Interviewer: The target is a bacterial phage gp6-like head-tail connector protein: MAILDDVKANLRISGNALDDDIQGDIDAALMDLHRVGIDTSDQSQPLIIKAVKLYCRWQQDYMGKGEQYCKAYTGLMQALSLAGDYIAES

The starting minibinder is: PENETPAEKKARLAAKRATLRSILGNEKEIEYFFPSDPDVSPGEARRDKALWKIVSRLIAEARATLAALEAQ

The predicted pose of the binder on its target:
């Protein structure tokens, strides 16, 4: 399943009118994860997908909980950045 | 890292402590959106509970690492 479909389902968005906007947020999330050293090469990895979902809900202020999603994303991203199993090999 | 100056080491350890404190300071939000989020599907909730087992271990490791660094 493509990550865009997972994120759209998580946002309760149907149709394709917002696909470019949502993909932009997905790309930004993956870039942010990559910036801190996380291996983003496997977009089917469940914790990567969850982090991206939290990020995208943050950007959309999903149900008015954007600040809470921001805190959850930040904490998860930082925890992954310190976990050897999730760090990109250099 | 090898060839790290004393100033670079101090900055690196300070950044690591700040990161660990941030993880722990956001623990409630992380836990809420894994096993407890009412705004996800039942299938997502089930997967999130499984993922929480992994994430809770990472948070416990962060807490232990911070305690070790603050004991130095």
């Amino acid at each position: 399943m493509a990550i865009l479909d997972d994120v759209k389902a998580n946002l309760r968005i149907s149709g394709n009118a917002l696909d470019d906007d949502i993909q932009g947020d997905i790309d930004a999330a993956l870039m942010d994860l990559h910036r801190v050293g996380i291996d983003t090469s496997d977009q089917s990895q469940p914790l990567i997908i969850k982090a991206v979902k939290l990020y995208c809900r943050w950007q959309q202020d999903y149900m008015g909980k954007g600040e809470q999603y921001c805190k959850a994303y930040t904490g998860l991203m930082q925890a992954l950045s310190l976990a050897g199993d999730y760090i990109a090999e250099s | 890292p090898e060839n790290e100056t004393p100033a670079e080491k101090k900055a690196r350890l300070a950044a690591k402590r700040a990161t660990l404190r941030s993880i722990l300071g956001n623990e409630k939000e992380i836990e809420y959106f894994f096993p407890s989020d009412p705004d996800v599907s039942p299938g997502e909730a089930r997967r999130d509970k499984a993922l929480w087992k992994i994430v809770s271990r990472l948070i416990a490791e962060a807490r232990a690492t911070l305690a070790a660094l603050e004991a130095q």

Designer: All structures and outcomes here are computed predictions, untested by experiment.

Interviewer: What happens with I23->L and D37->Y in the binder?

Designer: The pair is expected to reduce affinity. L23, in the first helix, keeps contact with target A79, but loop residue 37 trades its salt bridge with target R57 for packing. Binder D39 also loses its bridge to target K65. Poorer charge pairing may be responsible, though neither substitution is isolated.

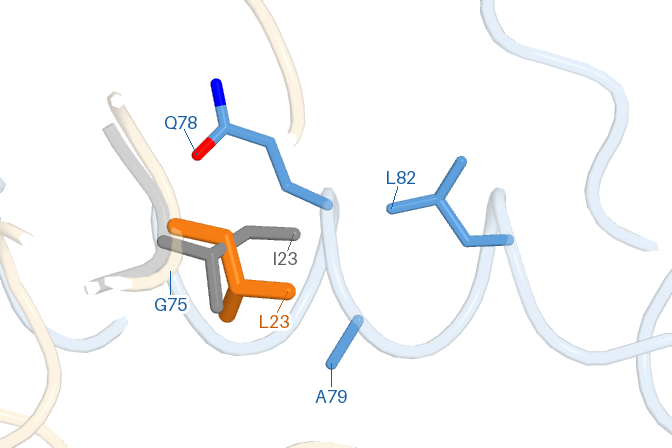
I23->L beside target G75, Q78, A79 and L82, with the old side chain gray, the new one orange and target residues blue. In every panel, a dashed line is a polar contact in that particular model; the text goes by what most predictions agree on, which may be fewer bonds.

Interviewer: And E29->K, in the first helix?

Designer: Predicted affinity stays about level. Lysine lies against target K71 and A72, as glutamate does, and adds a hydrogen bond to Q68. Charge seems unimportant here.

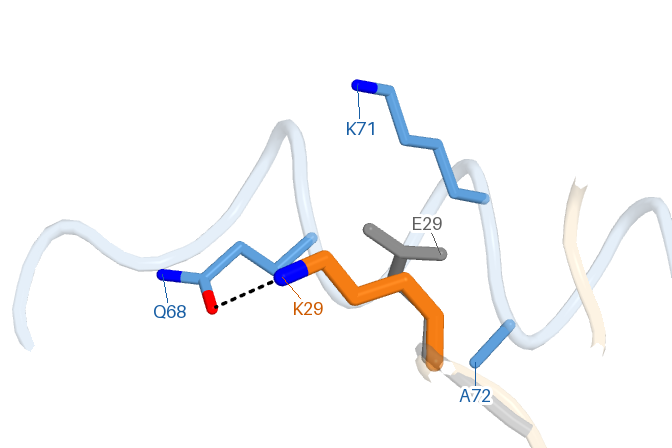
E29->K with target Q68, K71 and A72.

Interviewer: What about I30->L with E44->K?

Designer: This candidate is expected to reduce affinity. L30 adds target L76 to its contacts with A72 and G75. In the second helix, K44 gives up a hydrogen bond to target N10 and a salt bridge with K53, pairing with D6 instead. Its like charge near K53 could hurt, but so could leucine's shape.

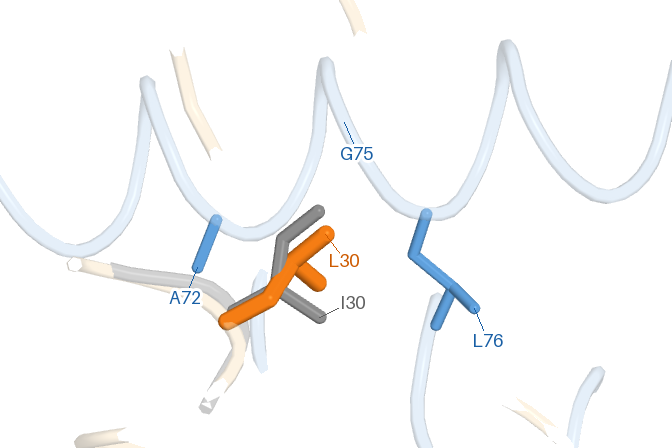
I30->L with target A72, G75 and L76.

Interviewer: How do E27->F and R46->K fare, one in each helix?

Designer: Lower affinity is predicted. Neither position touches the target steadily before or after, so the contacts offer no explanation.

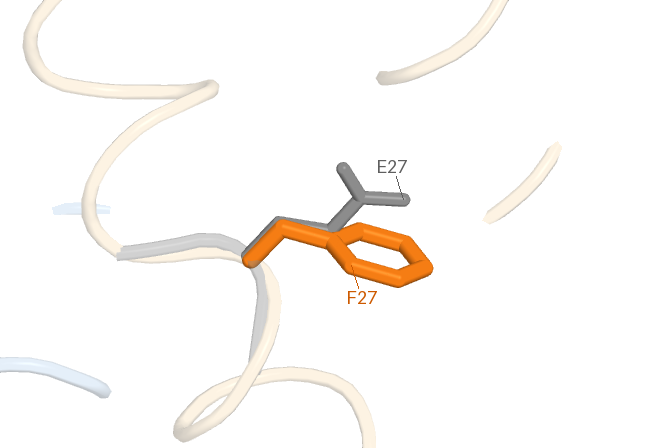
E27->F, with no target residue near enough to draw.

Interviewer: Suppose the only substitution is E44->Q.

Designer: That should leave predicted affinity much the same. A hydrogen bond to target K53 replaces both the salt bridge and the bond to N10, suggesting that the negative charge is dispensable.

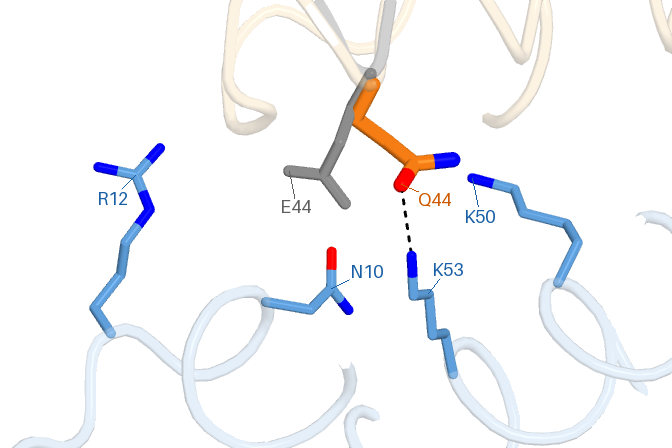
E44->Q with target N10, R12, K50 and K53.

Interviewer: And T19->I, in the first helix?

Designer: No real change in affinity is expected. Both side chains rest on target Q78, and the more hydrophobic one finds no new partner.

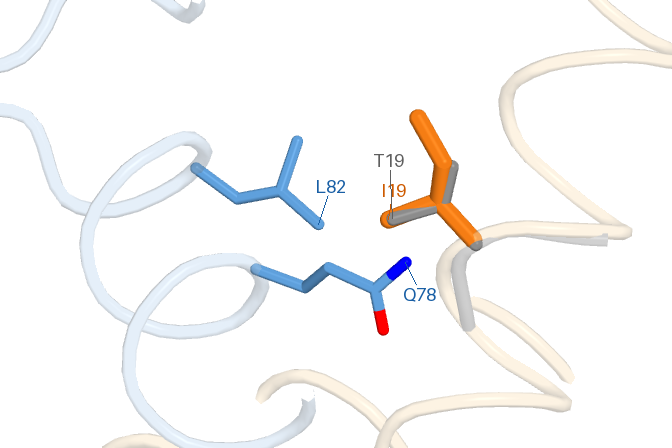
T19->I with target Q78 and L82.

Interviewer: What does E44->R do alongside L51->M?

Designer: Expected affinity holds steady. M51, in the second helix, covers target P46 and L47 just as leucine does. R44 loses glutamate's bonds and sits near target K53, so a positive charge there cannot by itself explain the earlier K44 result.

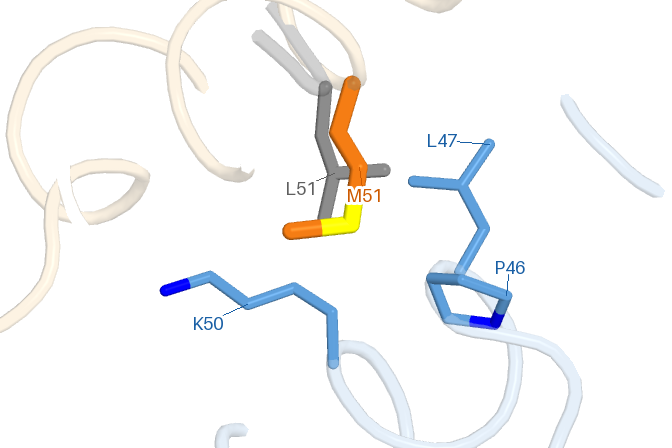
L51->M with target P46, L47 and K50.

Interviewer: What about I30->M?

Designer: It is expected to enhance affinity, and this candidate becomes the current lead. Methionine keeps target A72 and G75 and reaches L76, while binder E29 gains contact with target Q68 and binder F33 with target K65. Leucine also reaches L76, so the advantage may lie in how a flexible, unbranched chain fits this hydrophobic patch.

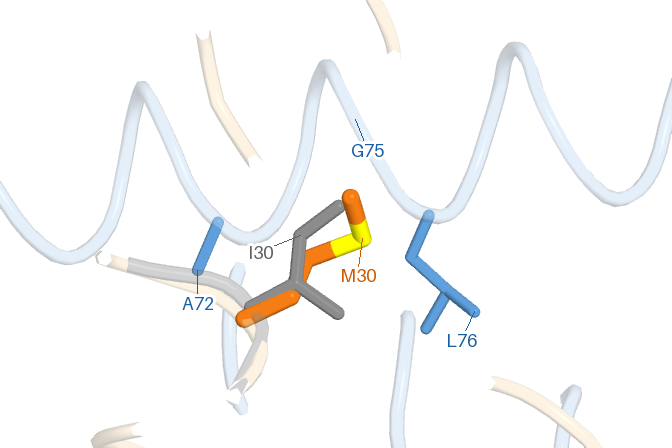
I30->M with target A72, G75 and L76.

Interviewer: On that lead, what do L20->M and E29->L do?

Designer: They are expected to reduce affinity sharply. M20, in the first helix, touches target Q78 as well as L82, but L29 leaves Q68 and A72 and only grazes K71. The binder shifts, and its S22 loses a hydrogen bond to target Q78. Either substitution could be behind the move.

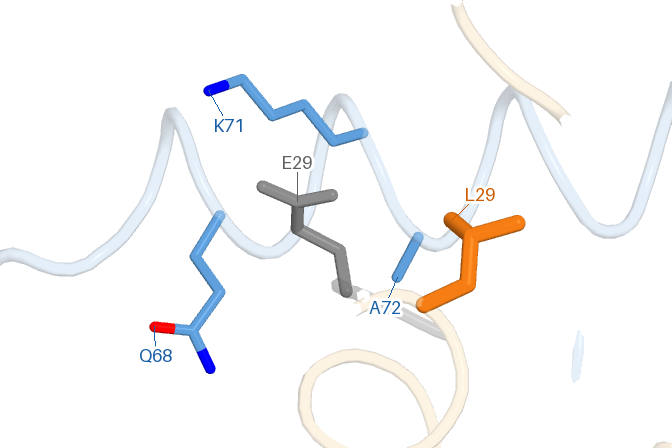
E29->L with target Q68, K71 and A72.

Interviewer: And A18->K?

Designer: Predicted affinity hardly moves. This first-helix position has no lasting target contact with either side chain.

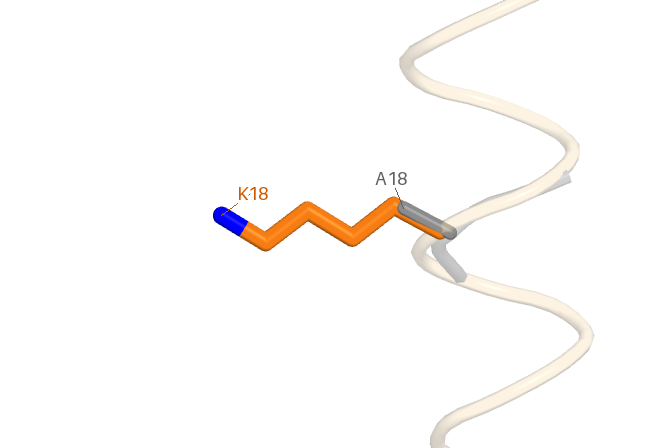
A18->K, with no target residue close enough to show.

Interviewer: How about E29->A?

Designer: Affinity is expected to match the current lead's. Alanine loses target Q68 but still meets K71 and A72, so a long side chain appears unnecessary.

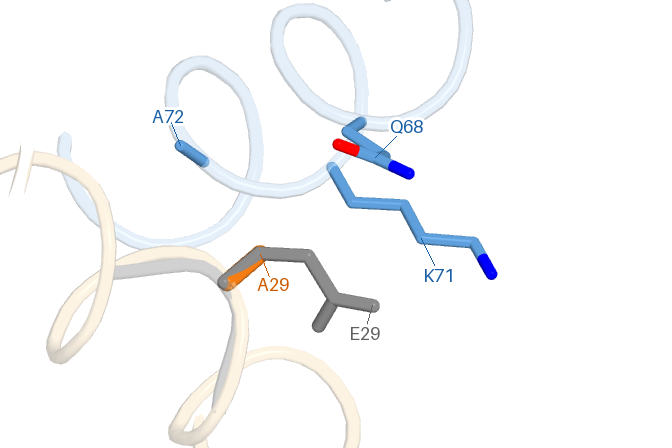
E29->A with target Q68, K71 and A72.

Interviewer: What follows from L20->F with D48->E?

Designer: A large drop in affinity is predicted. F20 still touches target L82, and E48, in the second helix, keeps the salt bridge with K50. Farther off, binder D39 loses its backbone hydrogen bond to target R57 and its bridge to K65. Perhaps the larger side chains unsettle the loop indirectly.

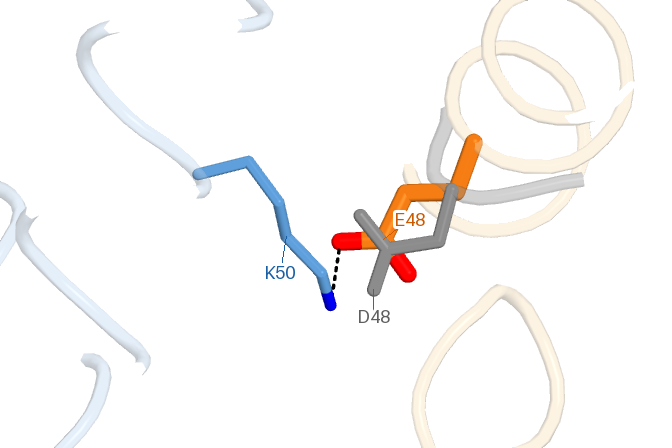
D48->E with target K50.

Interviewer: And K16->L with P35->V, both in the first helix?

Designer: Together they are expected to enhance affinity, and the current lead now carries both along with M30. Lysine has no steady partner, whereas L16 takes over from binder L20 against target L82, a natural hydrophobic match. Position 35 remains out of contact, but removing proline could alter the backbone. Binder Y32, D39 and L58 also gain contacts with target K65, Y62 and A79, respectively. The credit belongs to the pair.

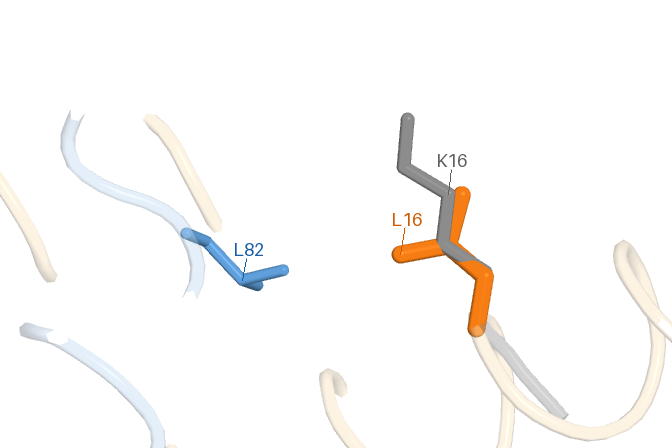
K16->L with target L82.

Interviewer: What do N26->Y and E29->Y do to that lead?

Designer: They leave expected affinity about where it is. Y26, in the first helix, loses asparagine's hydrogen bond to the backbone of target K71 but spreads over T74 and G75, while Y29 adds Q68. The extra packing may simply offset the lost bond.

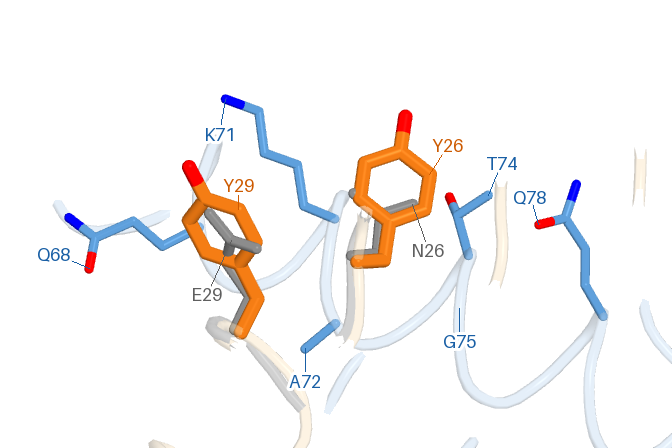
N26->Y and E29->Y with target Q68, K71, A72, T74, G75 and Q78.

Interviewer: What about F34->Y and D37->Y?

Designer: These are expected to reduce affinity greatly. F34, late in the first helix, lies against target L47, K50 and L76. Tyrosine retains only K50, possibly because its hydroxyl suits the leucines poorly. Y37 loses the salt bridge to target R57 and finds no steady replacement. Both losses could contribute.

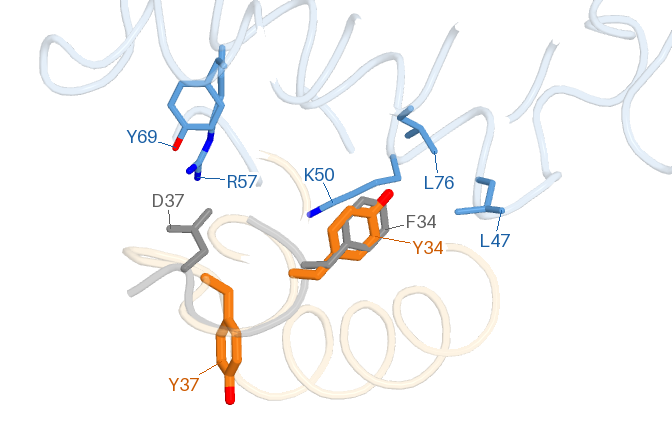
F34->Y and D37->Y with target L47, K50, R57, Y69 and L76.

Interviewer: And I23->H?

Designer: Predicted affinity falls steeply. Histidine keeps target Q78 and A79 and even adds backbone hydrogen bonds involving G75 and Q78, but binder L16 loses target L82. The polar ring probably fits this spot less well than isoleucine.

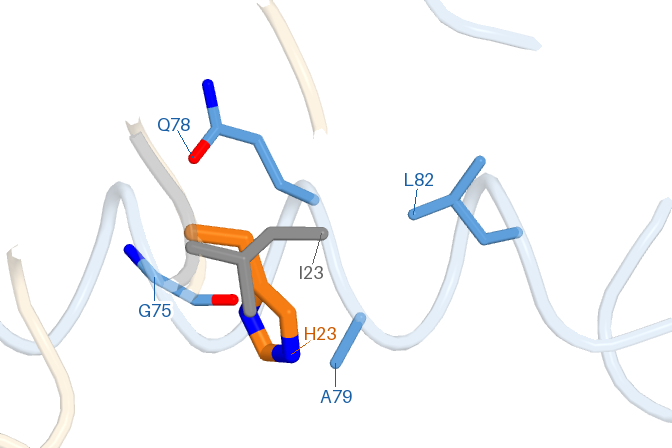
I23->H with target G75, Q78, A79 and L82.

Interviewer: How do G25->A and I54->V fare?

Designer: Little difference in affinity is expected. Position 25, in the first helix, stays clear of the target, and the smaller V54 in the second still reaches target L47. Neither is carried forward.

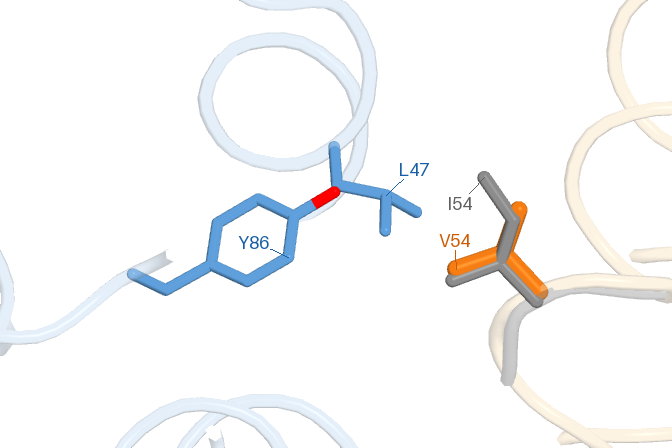
I54->V with target L47 and Y86.

Interviewer: Which design comes out best overall?

Designer: The one combining K16->L, I30->M and P35->V. It is expected to enhance affinity greatly over the start, and its interface is predicted with confidence. Its sequence is: PENETPAEKKARLAALRATLRSILGNEKEMEYFFVSDPDVSPGEARRDKALWKIVSRLIAEARATLAALEAQ

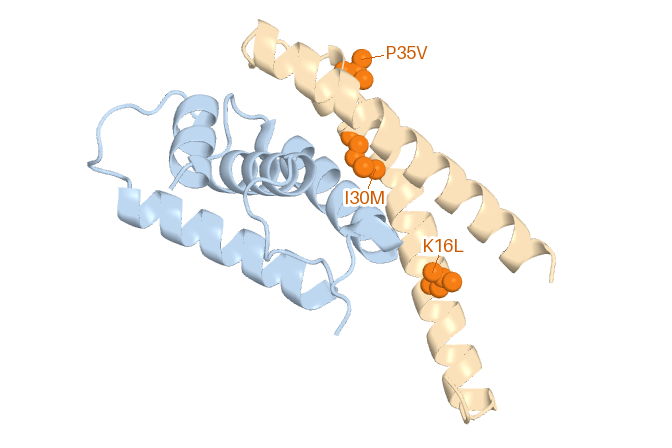
The final complex, with the target pale blue, the binder pale orange and side chains that differ from the start as orange spheres.

Interviewer: What does this target want from a binder?

Designer: The predictions favor hydrophobic side chains along its helices. Binder M30 covers target A72, G75 and L76, binder I23 meets target Q78 and A79, and binder L16, introduced with V35, reaches target L82. The binder's F33 spans target L54, K65, Q68, Y69 and A72, while its F34, L51, I54 and V55 gather around target L47.

They also favor keeping acidic partners for the target's basic residues: binder D37 for R57, D39 for K65 and D48 for K50. Binder positions 18, 19, 29 and 44 tolerate some variety, and extra hydrogen bonds alone bring no predicted gain.

The clearest thing to avoid is histidine at binder position 23. Replacing binder L20, or putting tyrosine at 34 or 37, also looks unfavorable, although those substitutions appear only in pairs.